The target is a DUF6894 domain-containing protein from Ancylobacter.

Target sequence: MPLYRFRLTGQDQETPVDLPDDDAAWAQVRALCGEILTDVNANLPSGADWQITATDHRGQDVGSIRIVASRRQRPLS

Starting nanobody, numbered sequentially along the chain: QVQLVESGGGLVQPGGSLRLSCAASGSIFSDYFYGWYRQAPGKQRELVAHISRARMTNYADSVKGRFTISRDNAKNTVYLQMNSLKPEDTAVYYCNENKRSFYGRDDDPDDEDSSWGQGTQVTVSS

Modelled complex:
Amino acid sequence: MPLYRFRLTGQDQETPVDLPDDDAAWAQVRALCGEILTDVNANLPSGADWQITATDHRGQDVGSIRIVASRRQRPLS
Amino acid sequence: QVQLVESGGGLVQPGGSLRLSCAASGSIFSDYFYGWYRQAPGKQRELVAHISRARMTNYADSVKGRFTISRDNAKNTVYLQMNSLKPEDTAVYYCNENKRSFYGRDDDPDDEDSSWGQGTQVTVSS
Repeated sequence: MPLYRFRLTGQDQETPVDLPDDDAAWAQVRALCGEILTDVNANLPSGADWQITATDHRGQDVGSIRIVASRRQRPLS
Repeated sequence: QVQLVESGGGLVQPGGSLRLSCAASGSIFSDYFYGWYRQAPGKQRELVAHISRARMTNYADSVKGRFTISRDNAKNTVYLQMNSLKPEDTAVYYCNENKRSFYGRDDDPDDEDSSWGQGTQVTVSS
């Protein structure tokens, strides 16, 4: 079963996972993306920039999702 | 009521292995983030390993390559496999459950959202 590695921007550690193919690795990238977006503590501040990347056992990119947050900041009068 | 019960601690010689277990109840296990922390006498509690709901893992530098965190959602259990144990690994090991992720925050989770086990002693000595 092929080995894939998953990395989140700002983390210098990768998570190795044995998965059957690239489609499964891509599903895992999407699952991690959903985890960040639905995390009760993940108040994505304006300017937040997260990227989740999967690579195969040869180090080649399988795919990535980048999340960039922008939110209107209301001035206090 | 959430309950976390650690087990698998004990006395082991340097170079030995132990596997810690944390059985969780009273919560929907798959909705939570888990971690192992440890505290040696006279020291602050420190992160050992985290695992996310989607099984993303993170380790303290001192245990990388020697320890492996895992989770079994069918058994509502978190594991810490500890290999190549050293005397400096001697500590009480605590399981932590949190609805909040560990992304983008420090290693000391908010007590309001955390549940802790009672701990299991690991002693590495010849």

All structures and outcomes here are computed predictions about the binding interface, not measurements.

The first round tests T57K in the binder's CDR2, where Thr57 makes a backbone hydrogen bond to the target's Thr15. The variant is predicted to bind worse and has no reliable pose. Lysine could make the same backbone bond, so its long, charged side chain is the likely problem.

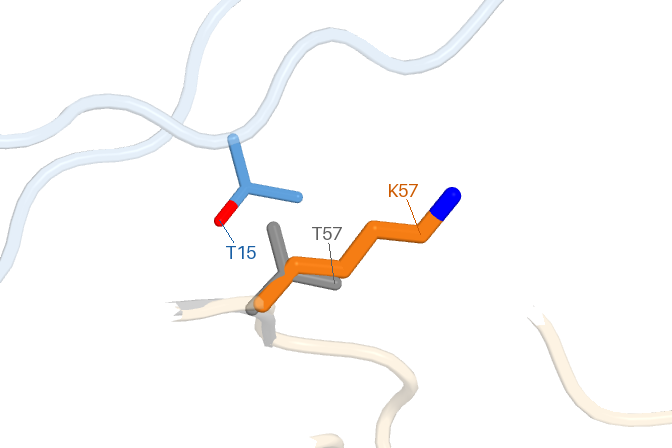
T57K, overlaid on the earlier pose beside target Thr15, with the old side chain gray, the new one orange and the target's residues blue. Each close-up shows one of several predicted models, with close polar atoms joined by dashes; only those that persist from model to model count as bonds in the text.

S52I replaces a CDR2 serine that hydrogen-bonds to Glu35, on a target helix. Predicted binding is weaker, and the nanobody's placement is uncertain. Isoleucine has no hydroxyl, so it probably crowds the carboxylate while depriving it of a partner.

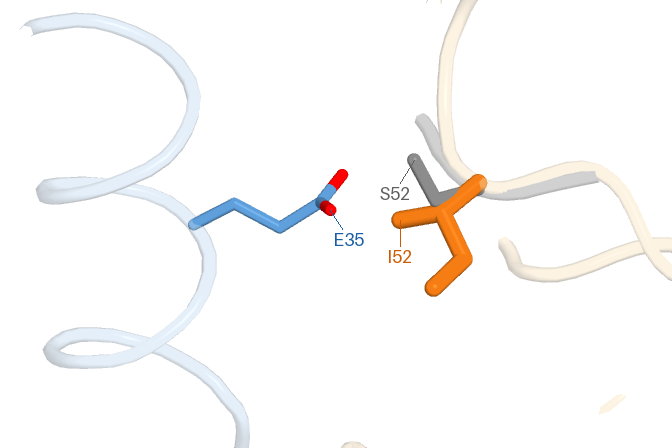
S52I, overlaid on the earlier pose near target Glu35.

In CDR1, F33I removes a ring that rests against the same Glu35. The mutation is expected to reduce affinity, and no dependable complex emerges. A branched side chain may be a poor substitute for a broad, flat face.

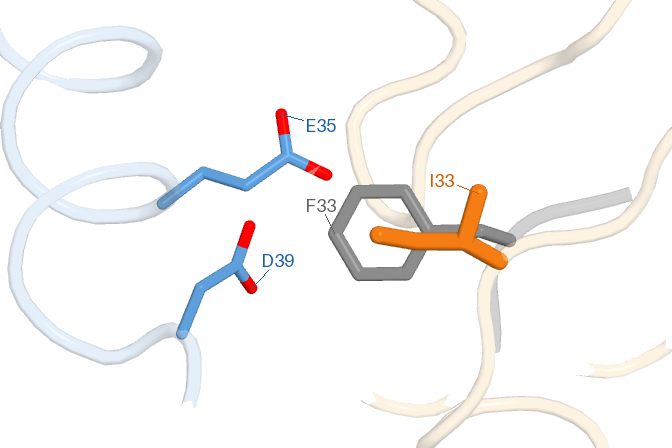
F33I with target Glu35 and Asp39.

Next comes A54G/G104H. Ala54 in CDR2 packs against the target's Leu32 and bonds through its backbone to Gln28 and Glu35, while Gly104 in CDR3 only grazes the target's Trp50. This variant is predicted to bind far worse, without a trustworthy pose. Glycine could loosen CDR2 and give up the Leu32 contact, but the histidine may be equally responsible.

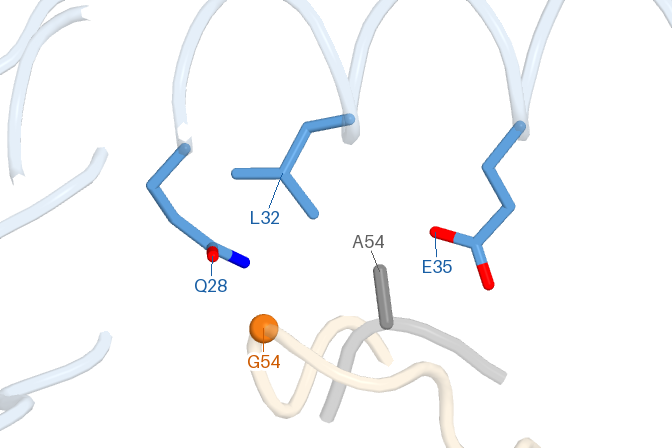
A54G with target Gln28, Leu32 and Glu35.

F33L puts leucine in place of the ring on the target's Glu35. Modelled binding is weaker, and the pose is unresolved. With two aliphatic replacements faring alike, greasiness alone seems insufficient here.

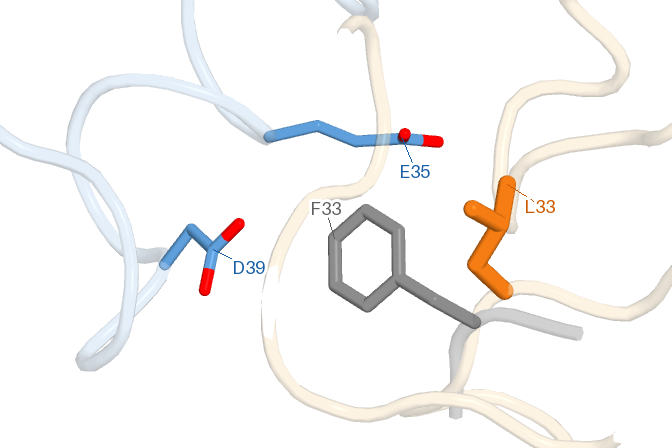
F33L with target Glu35 and Asp39.

T57N/Y103R changes the threonine bonded to the target's Thr15 along with a CDR3 tyrosine. Tyr103 lies against the target's Leu8, Glu35, Ile36 and Trp50 and also hydrogen-bonds to Glu35. The pair is expected to lower affinity and cannot be placed with confidence. Arginine would bring charge into a largely nonpolar patch, though the change at 57 could also account for the loss.

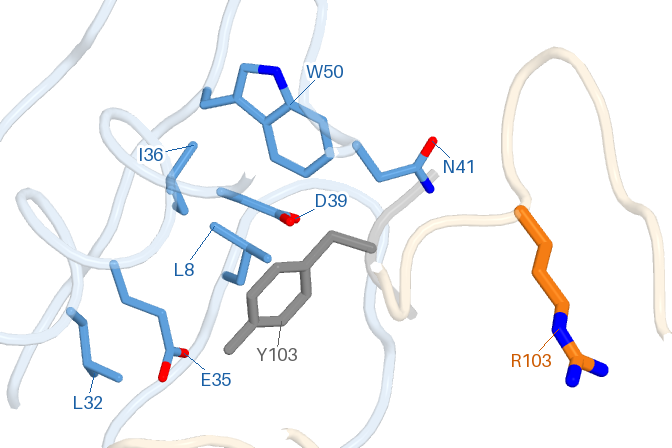
Y103R, overlaid on the earlier pose among target Leu8, Leu32, Glu35, Ile36, Asp39, Asn41 and Trp50.

The starting nanobody now receives N58F/D113Y. Asn58 in CDR2 hydrogen-bonds to Gln13 in a target loop, and Asp113 in CDR3 has no lasting contact. The variant is predicted to bind better and becomes the best design so far. Phe58 packs on Gln13, and Tyr113 both packs against and hydrogen-bonds to the target's Asn41, although the binder's Ser101 stops packing on Asp39. Both rings plausibly add buried surface, and shedding an aspartate may suit this acidic target, but the credit cannot be divided.

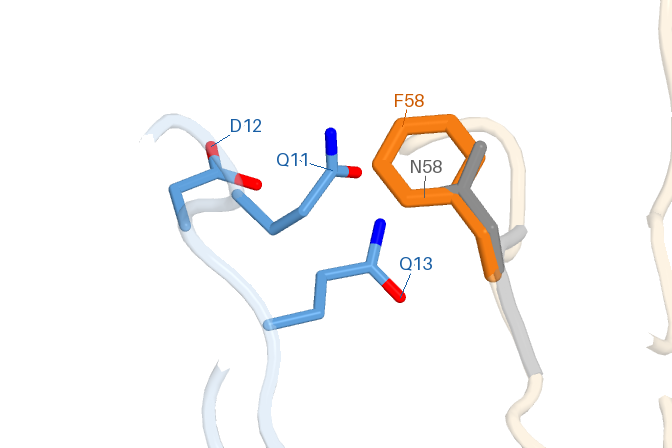
N58F with target Gln11, Asp12 and Gln13.

On that background, Y59R/S101T alters two hydrogen-bonding residues. Tyr59 in CDR2 makes a backbone bond to the target's Gln13, and Ser101 in CDR3 holds the target's Asp39 through both backbone and side chain. Computed binding is much weaker, with no credible pose. Threonine keeps a hydroxyl, so either its extra methyl fits badly or losing the tyrosine unsettles CDR2, or perhaps both.

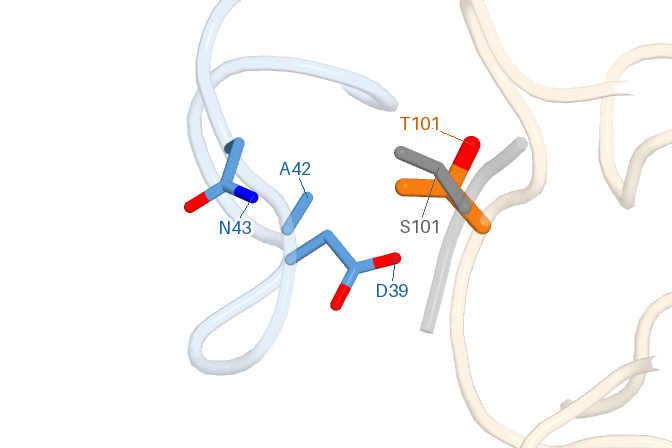
S101T with target Asp39, Ala42 and Asn43.

T57V/R105Y swaps the threonine at the target's Thr15 for a nonpolar residue of the same shape, and replaces a CDR3 arginine that just brushes the target's Asn43. Affinity is predicted to fall. Val57 keeps the backbone bond and packs on Thr15, Tyr105 finds no stable partner, and Ser101 packs on Asp39 again. These contacts do not explain the drop, though the missing hydroxyl or positive charge might.

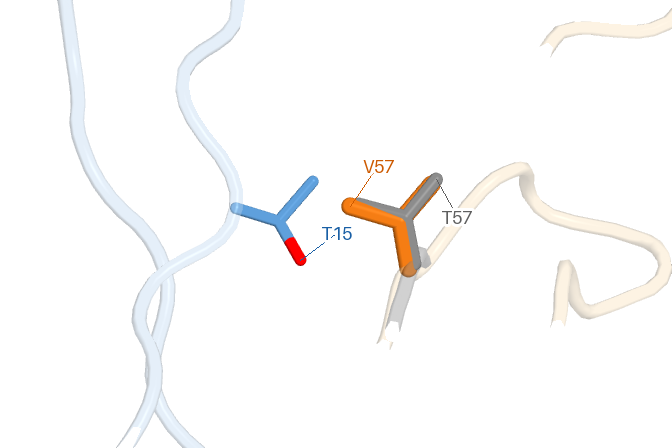
T57V with target Thr15.

G104F adds a side chain in CDR3 where glycine, in the current model, only skims the target's Gln11. This variant is predicted to bind better and takes over as the best design so far. Phe104 settles against the target's Leu8, Ile36 and Trp50, while the binder's Met56 shifts its packing from Thr15 to Leu8. The ring probably covers hydrophobic surface that glycine left open. There is evidently room here, so size alone is unlikely to have been the trouble with the earlier histidine.

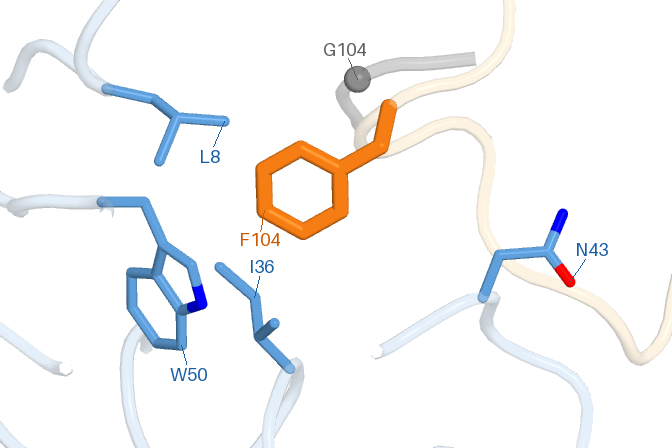
G104F with target Leu8, Ile36, Asn43 and Trp50.

In T57Y/S101G, both original residues now bond to the target through backbone and side chain, Thr57 to Thr15 and Ser101 to Asp39, which it also packs against. Predicted binding is far weaker, and the complex is poorly defined. Losing two small, well-placed hydroxyls is a plausible cause, though their separate costs are unknown.

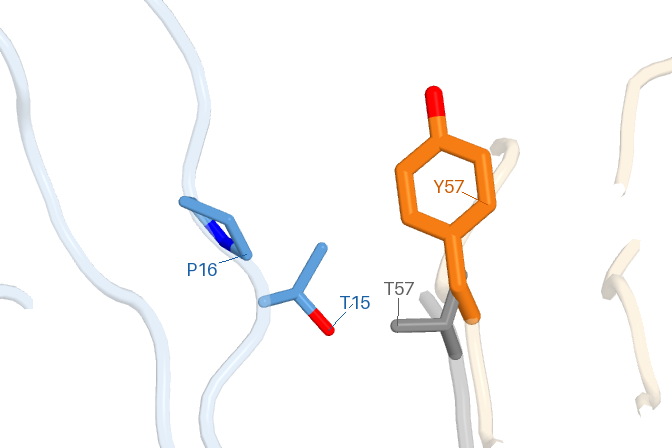
T57Y with target Thr15 and Pro16.

F58Y adds a hydroxyl to the CDR2 ring, which at this stage leans on the target's Gln11. Affinity is expected to stay about the same, so phenylalanine is retained. Tyr58 packs on Gln13 instead, and the binder's Lys99 picks up the target's Val40. The hydroxyl makes no bond, suggesting that either ring serves against this loop.

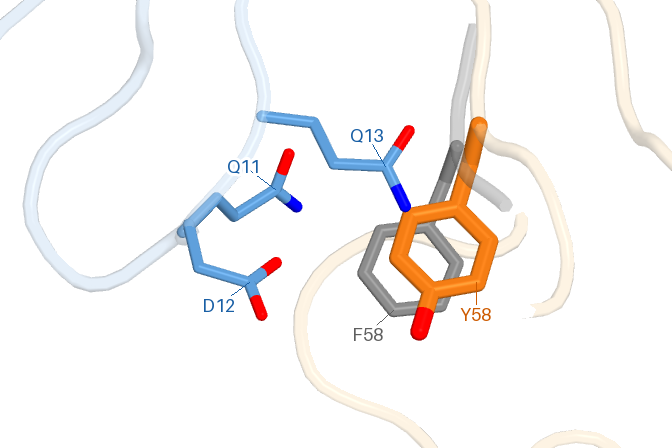
F58Y with target Gln11, Asp12 and Gln13.

I28D/A54L pairs a CDR1 isoleucine that has no persistent contact with the alanine that touches the target's Leu32 and bonds to Gln28 and Glu35. The variant is predicted to bind better and is the new best design so far. Leu54 preserves both backbone bonds and spreads across Ala31, Leu32 and Glu35 of the helix, while Met56 lets go of the target's Leu8. The binder's Asp28 has no steady contact either. Fuller packing by leucine is the natural explanation, but it is not tested alone.

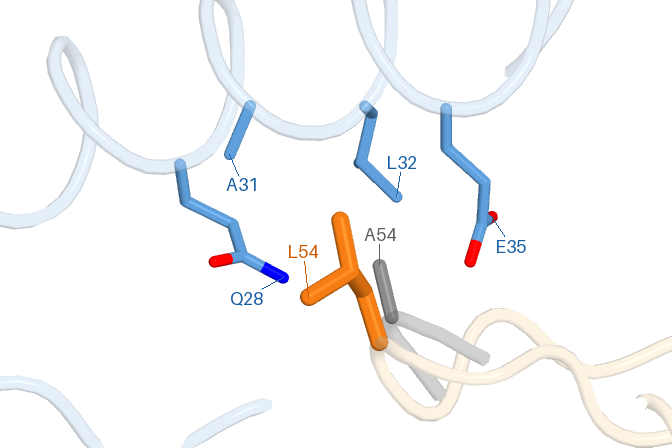
A54L with target Gln28, Ala31, Leu32 and Glu35.

Y32R/R53K changes a CDR1 tyrosine with no regular target contact and a CDR2 arginine that engages the target's Glu35 by salt bridge, packing and a backbone bond. Modelled binding is about the same, and the pair is not kept. Arg32 finds no partner, and Lys53 retains only the backbone bond. The salt bridge may be worth less than it looks.

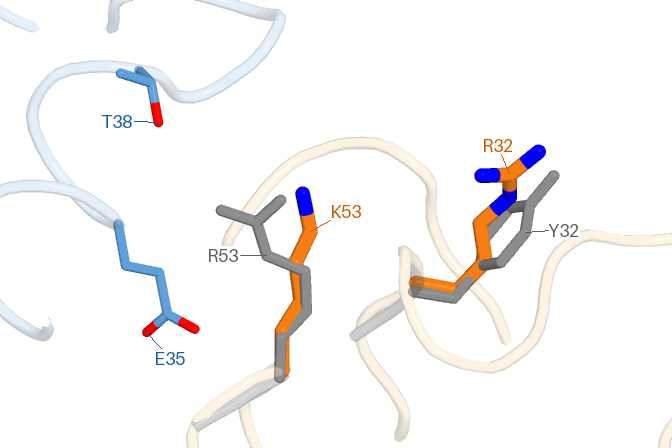
R53K and Y32R with target Glu35 and Thr38.

R53K/R55G makes the same swap at the target's Glu35 and removes a CDR2 arginine that only glances off the target's Thr15. Predicted affinity is essentially unaltered, so the design stays as it is. Lys53 again keeps just its backbone bond, and Gly55 remains marginal to the interface. Neither guanidinium group appears essential.

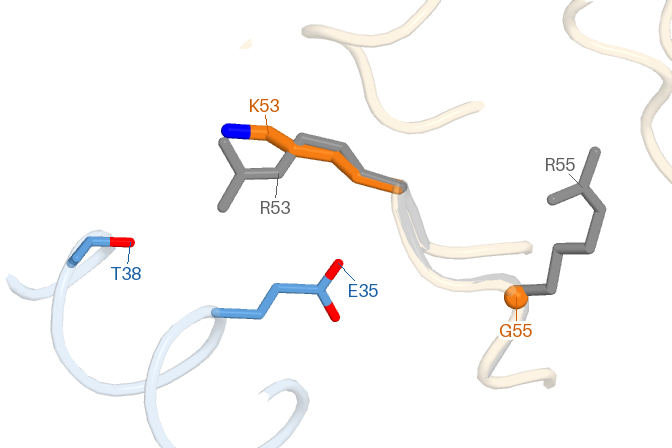
R53K and R55G with target Glu35 and Thr38.

Y103F/Y113G edits two CDR3 tyrosines. Tyr103 packs on the target's Leu8, Glu35 and Ile36 and hydrogen-bonds to Glu35, while Tyr113 packs on and bonds to the target's Asn41. The variant is predicted to bind worse. Phe103 keeps the packing without the bond, and Gly113 loses hold of Asn41. Met56 also trades the target's Phe6 for Leu8 and Ile52. The lost tyrosine contacts probably matter, though which matters more is unclear.

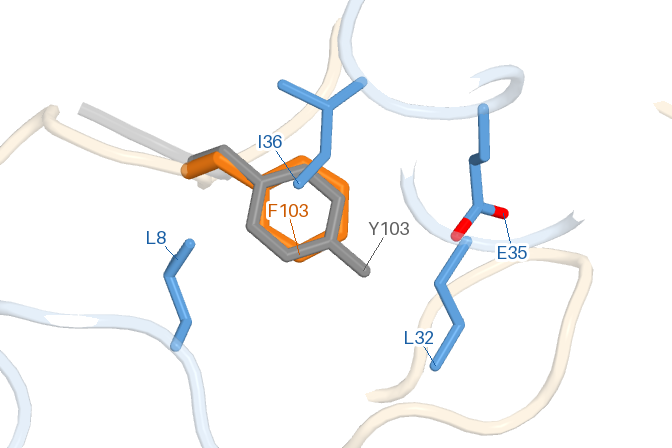
Y103F with target Leu8, Leu32, Glu35 and Ile36.

R53K/D108P combines the change to the arginine bridging the target's Glu35 with proline at a CDR3 aspartate that makes no sustained contact. Computed binding is much the same, and neither mutation is adopted. Lys53 keeps the backbone bond and this time packs on Glu35, while Pro108 stays uninvolved. Lysine thus looks tolerable in three different pairings.

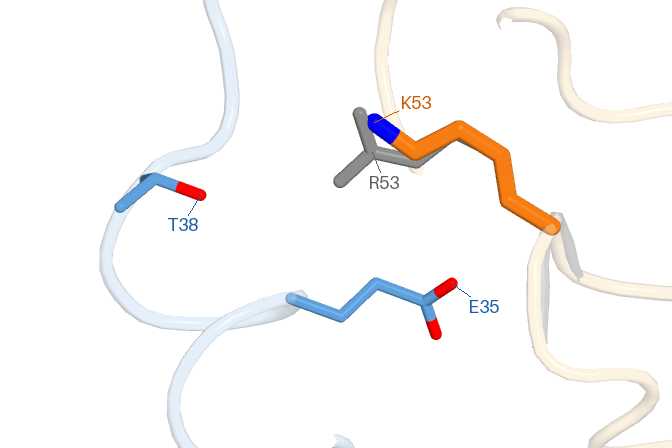
R53K with target Glu35 and Thr38.

F33H/R53Y changes two neighbours of the target's Glu35, the ring that packs on it and the arginine that forms the salt bridge. Affinity is predicted to drop sharply. His33 and Tyr53 both still pack on Glu35, and the backbone bond from 53 survives. The salt bridge is gone, but lysine loses it too with little effect, so the contacts are an incomplete explanation. A smaller, more polar ring at 33, or a bulky, uncharged one at 53, may be responsible.

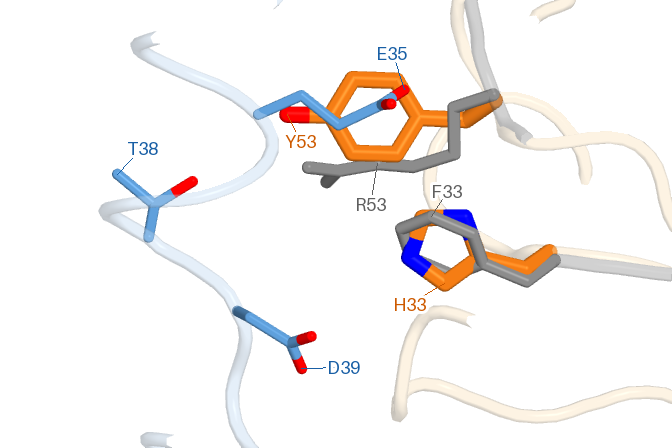
R53Y and F33H with target Glu35, Thr38 and Asp39.

The best design overall carries I28D/A54L/N58F/G104F/D113Y. It is predicted to bind far better than the starting nanobody, with moderate confidence in the modelled interface.

Final sequence: QVQLVESGGGLVQPGGSLRLSCAASGSDFSDYFYGWYRQAPGKQRELVAHISRLRMTFYADSVKGRFTISRDNAKNTVYLQMNSLKPEDTAVYYCNENKRSFYFRDDDPDDEYSSWGQGTQVTVSS

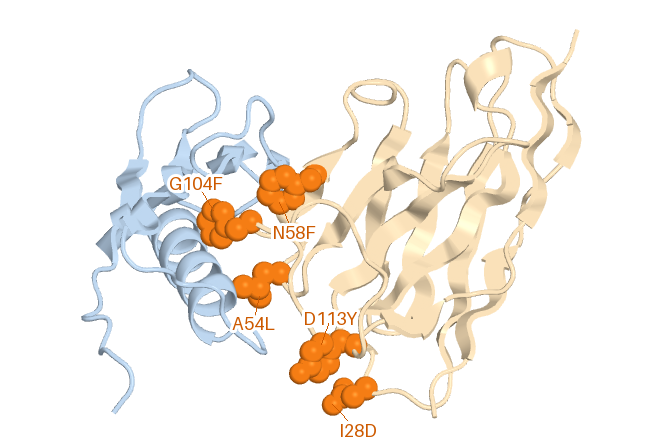
The final complex, with the target pale blue, the binder pale orange and the side chains that differ from the start as orange spheres.

The predictions favor a binder that surrounds the target's Glu35, with phenylalanine at 33, serine at 52, arginine or lysine at 53, tyrosine at 103 and backbone bonds from 53 and 54. Beside this polar centre they favor hydrophobic bulk: Leu54 and Met56 over the target's Leu32, and Tyr103 and Phe104 over its Leu8, Ile36 and Trp50 patch. Phe104 is the one gain traced to a single mutation.

Along the target's loops, the models favor phenylalanine or tyrosine at binder position 58 near Gln11 and Gln13, and tyrosine at 113 against Asn41. They also favor keeping the small hydroxyl residues, Thr57 against the target's Thr15 and Ser101 against its Asp39, along with Tyr59 and its backbone bond to Gln13. The clearest things to avoid are aliphatic replacements at 33, isoleucine at 52 and lysine at 57. Glycine at 54, 101 or 113, arginine at 59 or 103 and tyrosine at 53 are also suspect, though each is seen only alongside another mutation.